# Designing a minibinder against TagF

The target is the type VI secretion system-associated protein TagF from Shimia.

Target sequence: MVSDHAPAYQETTGFFGKVPGAGDFVARGLSPGVRGVLDRFLTTKLGQAAHQPERWPKGGIRAAITGPSGPLLLCVVPSLDAHKRAFPVAACVALNKADQTAADAWAEAVIDPLWHEDQVEALYEALRTAPKPASSETPISVPTLWQDQTAPQDPDQAIRELF

Starting binder sequence: SESVAERIRRKGREAAARNGIDFDRLEAALDGADPDDPRVRRARRIIRMGKRILLFGIPPDRAFRAIRADLDALV

Predicted starting complex, target first:
Amino acid sequence: MVSDHAPAYQETTGFFGKVPGAGDFVARGLSPGVRGVLDRFLTTKLGQAAHQPERWPKGGIRAAITGPSGPLLLCVVPSLDAHKRAFPVAACVALNKADQTAADAWAEAVIDPLWHEDQVEALYEALRTAPKPASSETPISVPTLWQDQTAPQDPDQAIRELF
Amino acid sequence: SESVAERIRRKGREAAARNGIDFDRLEAALDGADPDDPRVRRARRIIRMGKRILLFGIPPDRAFRAIRADLDALV
Repeated sequence: MVSDHAPAYQETTGFFGKVPGAGDFVARGLSPGVRGVLDRFLTTKLGQAAHQPERWPKGGIRAAITGPSGPLLLCVVPSLDAHKRAFPVAACVALNKADQTAADAWAEAVIDPLWHEDQVEALYEALRTAPKPASSETPISVPTLWQDQTAPQDPDQAIRELF
Repeated sequence: SESVAERIRRKGREAAARNGIDFDRLEAALDGADPDDPRVRRARRIIRMGKRILLFGIPPDRAFRAIRADLDALV
């Protein structure tokens, strides 16, 4: 294996989930193992909530979770596939030791494409240009989940309060 | 004068009172507005959330009600 220019772990934004223009689950721009982590997280924590799209915050659900090679930062909105089967779509980037301010700045860069782009390649093109979050001396704890203008919480507690 | 938020709330109520809400028309009401204005960007985001909710088959008046508090918070 040649690795003289191997990409850094999830340094650019990718995504996993359902997109209205696709017939099934889609992933783009994800480092090895990340899709599986996102699938398990979304399925166990937010899959049922996707059936209540009107209850989701306008800024999406934001989370920091353990990834296969380091912590991941997520921004998640409700979605569906071309067959109207509900399941979220999540943008994902390496957490990069971000604090909440940096994480929220990244989330603001991805939230509009997540709500608006119904076509897979248009979504990916919009997401992959988002700047990675800046590092901080006081990074967000992992695991945590929050919404715009709220403090990070335990994911299970935050989800119970939302839905 | 009428703010962006007030215009969109008013147009949403008018559409609901007549025959239902047309989110494409609500979004088009922003076409002349400055796309870099933060209030325009927030309004467009809120409307796009409503359009996504509508794809689930939720009636337009319920989809509008789901975003109404956010529209009311725009100044």

All structures and effects described here are predictions from a structural model, plausible but untested by experiment.

## Helix 3 and the scaffold around it

What happens when the binder changes arginine 48 to proline, arginine 52 to asparagine and arginine 62 to histidine?

Prediction: Computed binding goes down sharply, and the variant cannot be placed reliably on TagF. Originally, binder Arg52 pairs with target Asp118 and hydrogen-bonds to the backbone of target Pro78, Leu114 and Trp115, while binder Arg48 and Arg62 engage target His116 and Glu54, respectively. The replacements probably lack the reach, and proline may distort the helix.

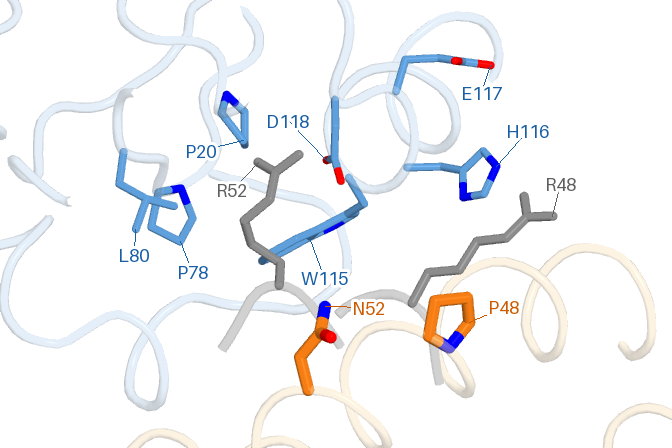
Arginine 52 to asparagine and arginine 48 to proline, overlaid on the earlier pose (old side chains gray, new orange), near target Trp115, His116 and Asp118 (blue). Only one of the repeated predictions is pictured each time, with dashes for its possible hydrogen bonds; the text goes by what most predictions agree on, which may be fewer bonds.

What about arginine 45 to tryptophan, isoleucine 46 to leucine and methionine 49 to glutamate in the starting binder?

Prediction: The predicted effect is strongly negative, with no dependable bound structure. Tryptophan cannot reproduce binder Arg45's salt bridges to target Glu108 and Asp112, and glutamate may be too polar where binder Met49 rests against target Lys58 and Trp115.

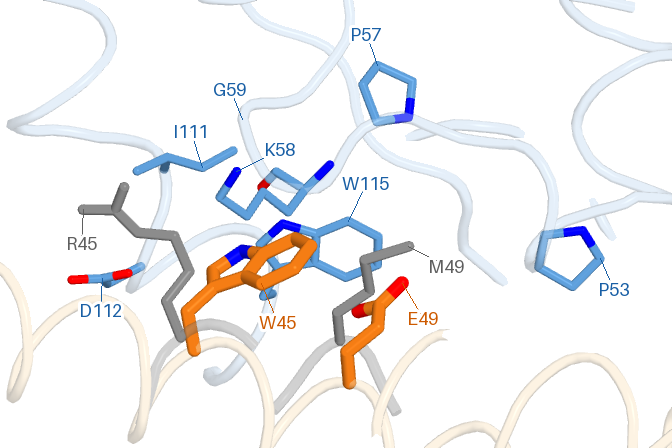
Arginine 45 to tryptophan and methionine 49 to glutamate, overlaid on the earlier pose near target Lys58, Asp112 and Trp115.

How does the binder respond to glycine 12 to alanine with aspartate 37 to serine?

Prediction: Predicted affinity rises, making this the best design so far. Neither position holds a target contact, though binder Arg44 and Arg48 gain interactions with target His116. Alanine may steady helix 1, but the contacts offer no direct explanation.

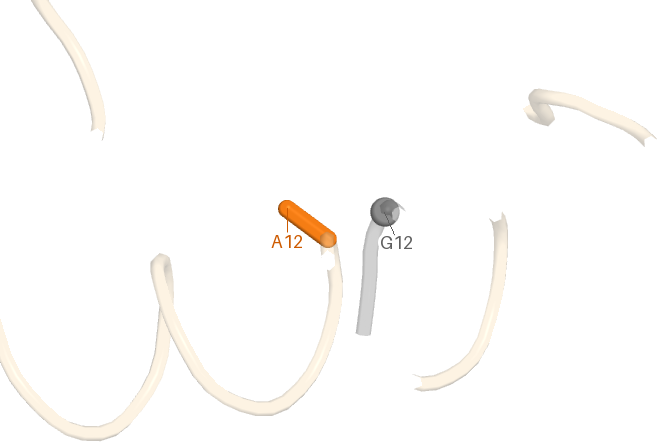
Glycine 12 to alanine, with no target residue close enough to draw.

## The target surface from Pro53 to Trp115

Building on that design, what do phenylalanine 56 to tyrosine and aspartate 70 to glutamate do?

Prediction: The pair is expected to reduce affinity. Binder Tyr56 hydrogen-bonds to the backbone of target Ala50 and Ser79 but gives up phenylalanine's packing against target Pro78 and Ala86. Binder Glu70 keeps the salt bridge to target Lys58 while losing the packing there.

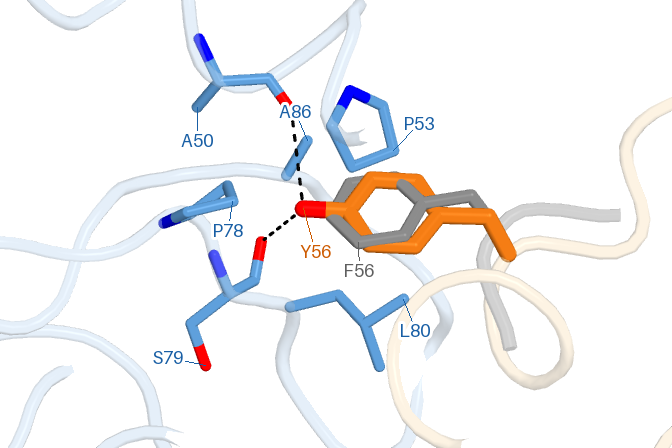
Phenylalanine 56 to tyrosine among target Ala50, Pro78, Ser79 and Ala86.

What if the binder instead changes arginine 44 to isoleucine, arginine 48 to serine and arginine 52 to glutamate?

Prediction: Predicted affinity falls steeply, and the binder's placement becomes uncertain. Two arginines that touch target His116 are gone, and binder Glu52 would probably repel target Asp118.

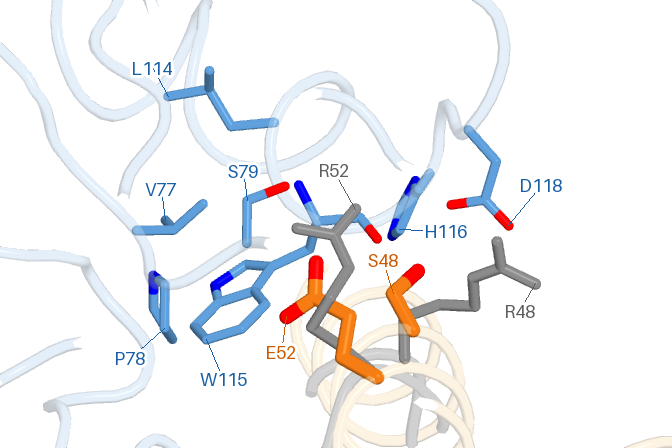
Arginine 52 to glutamate and arginine 48 to serine, overlaid on the earlier pose near target His116 and Asp118.

How does phenylalanine 56 to tyrosine fare alongside arginine 41 to asparagine?

Prediction: Computed binding goes down. Binder Arg41 only grazes target Asp112, so asparagine gives up little, while binder Tyr56 again trades packing for hydrogen bonds. The repeated result suggests that this patch prefers a nonpolar ring.

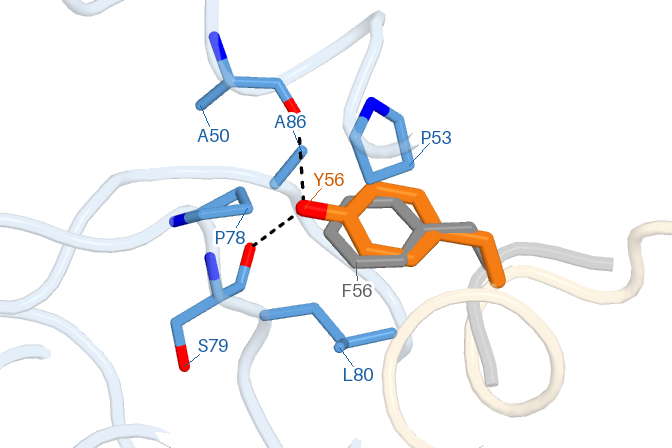
Phenylalanine 56 to tyrosine beside target Pro53, Ser79 and Leu80.

What follows from methionine 49 to alanine and lysine 51 to arginine?

Prediction: The predicted effect is positive, and both mutations carry forward. Binder Ala49 still touches target Lys58 and Trp115, while position 51 stays off the interface. Binder Arg45 now lies against target Lys58, despite nearing the positive target Arg62, and binder Arg41 bonds to the backbone of target Glu108, though some target His116 contacts lapse. The smaller alanine may make room for this shift.

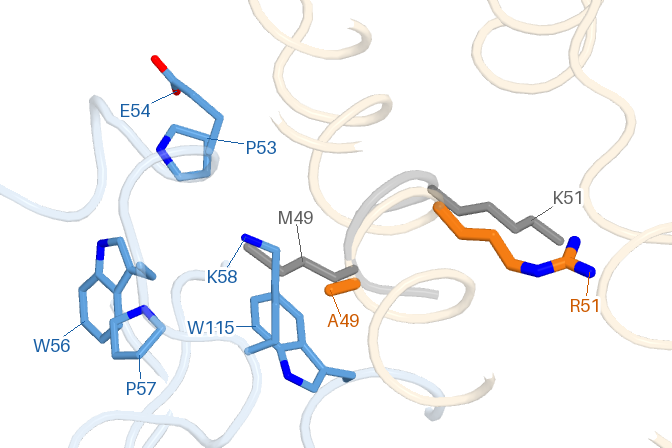
Methionine 49 to alanine and lysine 51 to arginine, with target Lys58 and Trp115.

Where do valine 4 to alanine and phenylalanine 56 to arginine take this design?

Prediction: They are expected to reduce affinity greatly. Binder Val4 hardly meets the target, so position 56 is the likelier cause. Arginine there loses the ring's packing with target Pro78, Ser79 and Leu80 and brings charge to a largely nonpolar patch.

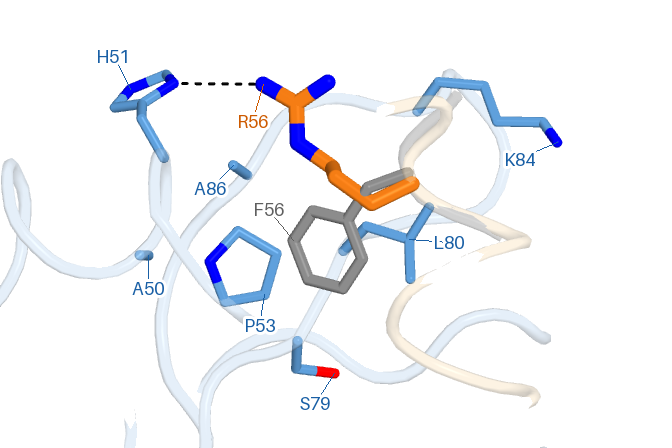
Phenylalanine 56 to arginine near target Pro53, Leu80 and Ala86.

What about isoleucine 46 to serine, arginine 52 to glutamine and isoleucine 58 to leucine?

Prediction: Computed binding drops a long way, leaving no trustworthy pose. Glutamine can donate hydrogen bonds, but it lacks the charge that pairs binder Arg52 with target Asp118. The other mutations may also disturb packing, including binder Ile58's against target Pro53 and Glu54.

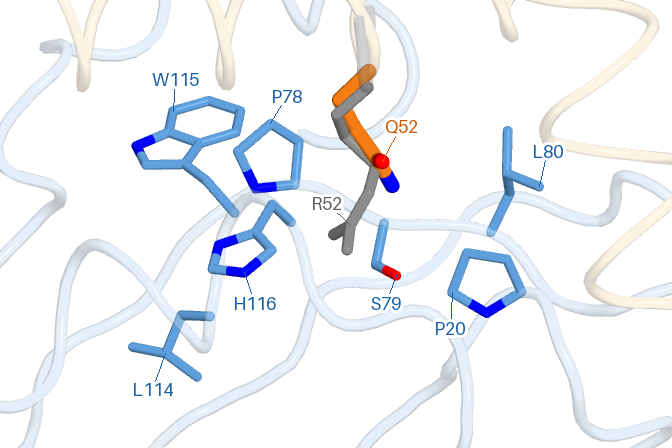
Arginine 52 to glutamine near target Pro78, Leu114 and Trp115.

What happens with serine 37 to aspartate and alanine 49 to methionine, both returns to starting residues?

Prediction: Predicted affinity falls. Binder Met49 touches the same target residues as alanine, but binder Arg41 loses its bond to target Glu108, and binder Arg45 leaves target Lys58. This fits a preference for a small residue at 49, although position 37 could act indirectly.

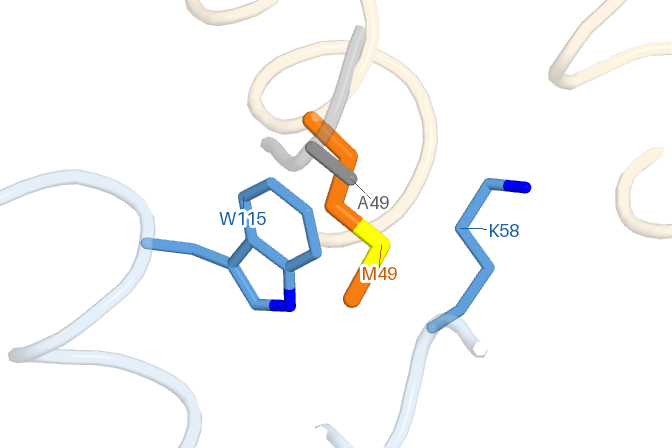
Alanine 49 to methionine beside target Lys58 and Trp115.

How do arginine 45 to asparagine and arginine 52 to leucine affect the best design so far?

Prediction: The predicted effect is large and negative, and no convincing complex emerges. Neutral replacements cannot keep the salt bridges to target Glu108, Asp112 and Asp118, and leucine's side chain offers the target backbone no hydrogen bonds.

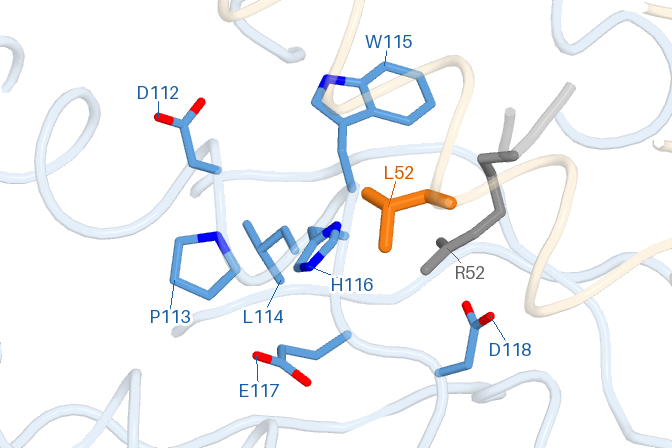
Arginine 52 to leucine, overlaid on the earlier pose near target Leu114, Trp115 and Asp118.

## The end of helix 3 and neighbouring helix 4

What do isoleucine 53 to phenylalanine and proline 59 to serine do?

Prediction: Computed binding goes up, and both are kept. Binder Phe53 retains isoleucine's contacts with target Pro53 and Glu54 and also reaches target Lys58 and Trp115. Elsewhere, binder Arg45 swaps target Asp112 for Asp148. Since binder position 59 makes no lasting contact, the broader ring is the likelier contributor, though it is not tested alone.

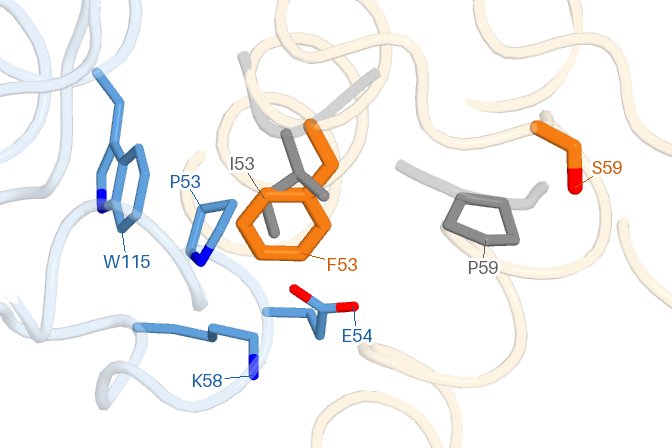
Isoleucine 53 to phenylalanine and proline 59 to serine, with target Pro53, Glu54, Lys58 and Trp115.

From there, what about arginine 52 to methionine and phenylalanine 53 to tryptophan?

Prediction: Predicted affinity falls sharply, with the bound arrangement unresolved. Methionine is long but cannot supply binder Arg52's polar network, and tryptophan may be too bulky for the space beside it.

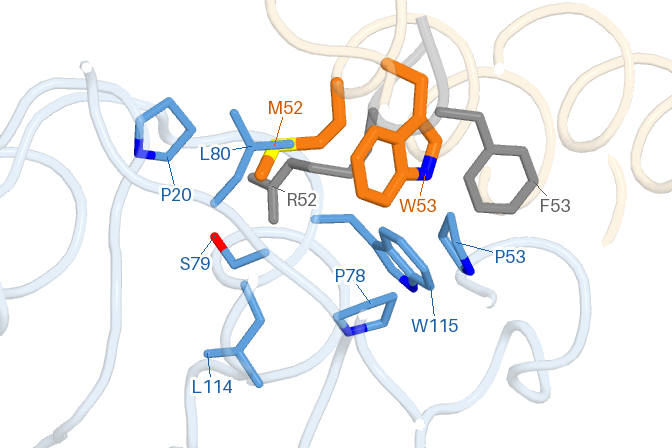
Arginine 52 to methionine and phenylalanine 53 to tryptophan near target Pro53, Pro78 and Trp115.

What if the mutations are phenylalanine 53 to lysine and leucine 55 to valine?

Prediction: This variant is expected to reduce affinity severely, and it has no reliable placement. Lysine would put a positive charge near target Lys58, while valine may fall short of target Pro20 and Leu80, which binder Leu55 covers.

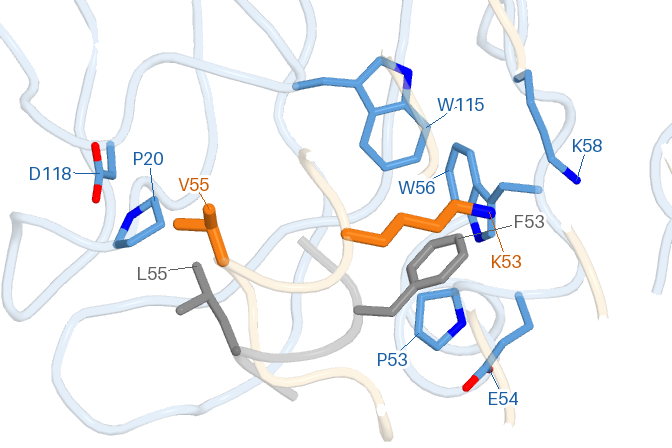
Phenylalanine 53 to lysine and leucine 55 to valine near target Pro20, Lys58 and Trp115.

How does a variant with arginine 45 to histidine, phenylalanine 53 to tyrosine and aspartate 70 to glutamine fare?

Prediction: Computed binding goes down steeply, and the pose is too uncertain to read. Likely losses include binder Arg45's salt bridges to target Glu108 and Asp148 and binder Asp70's to target Lys58. Tyrosine's share cannot be separated.

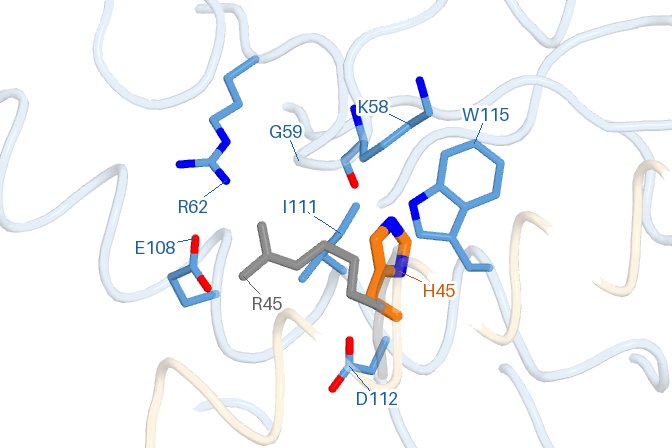
Arginine 45 to histidine, overlaid on the earlier pose near target Glu108, Ile111 and Asp112.

What comes of leucine 55 to glutamine and alanine 66 to tryptophan?

Prediction: The predicted effect is strongly negative. Binder Gln55 gains hydrogen bonds to target Lys84 and Asp118 but loses contact with target Pro20. Binder Trp66 lacks alanine's backbone bond to target Lys58, and binder Phe53 and Arg62 part from target Trp115 and Glu54, respectively. Lost nonpolar packing and added bulk may both contribute.

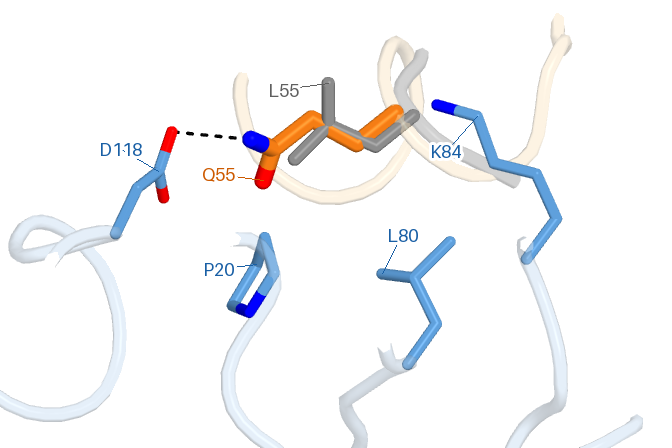
Leucine 55 to glutamine among target Pro20, Leu80, Lys84 and Asp118.

What do alanine 15 to leucine, isoleucine 46 to leucine and alanine 69 to arginine do?

Prediction: Together they are expected to enhance affinity, and all are kept. Binder Leu46 touches target Lys58 as isoleucine does, and the other two positions make no stable target contact. Binder Arg45 returns from target Asp148 to Asp112, and binder Arg48 gains a hydrogen bond to target His116. The contacts do not reveal which mutation matters.

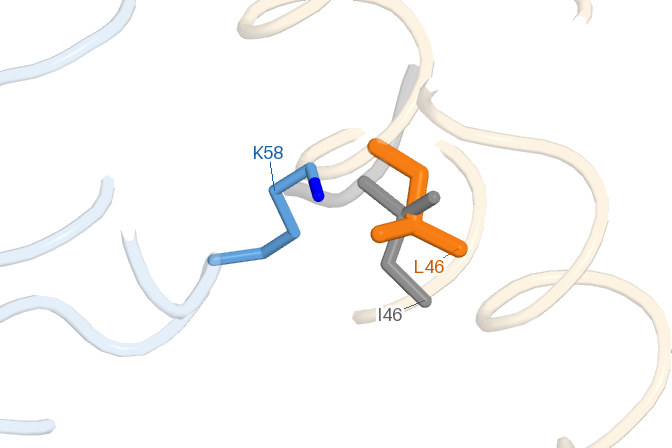
Isoleucine 46 to leucine beside target Lys58.

## The whole interface

That last variant is the best overall, with predicted affinity far above the starting design's.

Final binder sequence: SESVAERIRRKARELAARNGIDFDRLEAALDGADPDSPRVRRARRLIRAGRRFLLFGISPDRAFRAIRRDLDALV

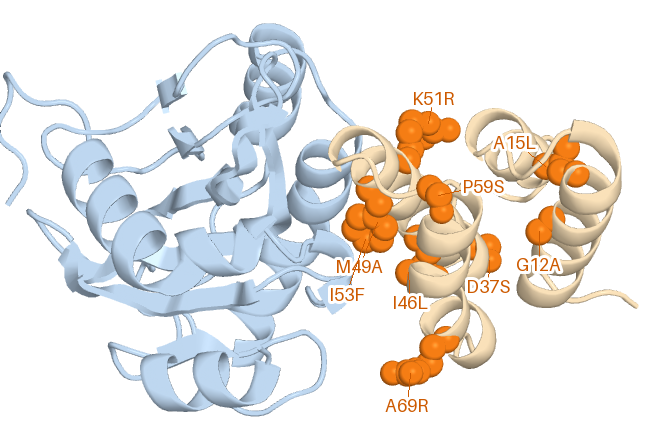
The final complex, with the target pale blue, the binder pale orange and side chains that differ from the start as orange spheres.

The predictions favor a binder whose helix 3 combines arginines with nonpolar packing. Binder Arg52 links the target backbone and target Asp118, Arg45 pairs with the target's acidic Glu108 and Asp112, and Arg48 meets target His116. Every variant replacing one of these has much weaker computed binding, although none changes it alone.

For packing, the favored binder has phenylalanine at 53 and 56, leucine at 46 and 55, and probably a small residue at 49. On helix 4, it keeps Ala66 small, with Arg62 and Asp70 complementing the charges of target Glu54 and Lys58.

The predictions argue against removing the central arginines or putting polar or charged side chains at binder positions 53, 55 and 56. Variants that trade nonpolar packing for new hydrogen bonds at 55 or 56 consistently lose predicted affinity.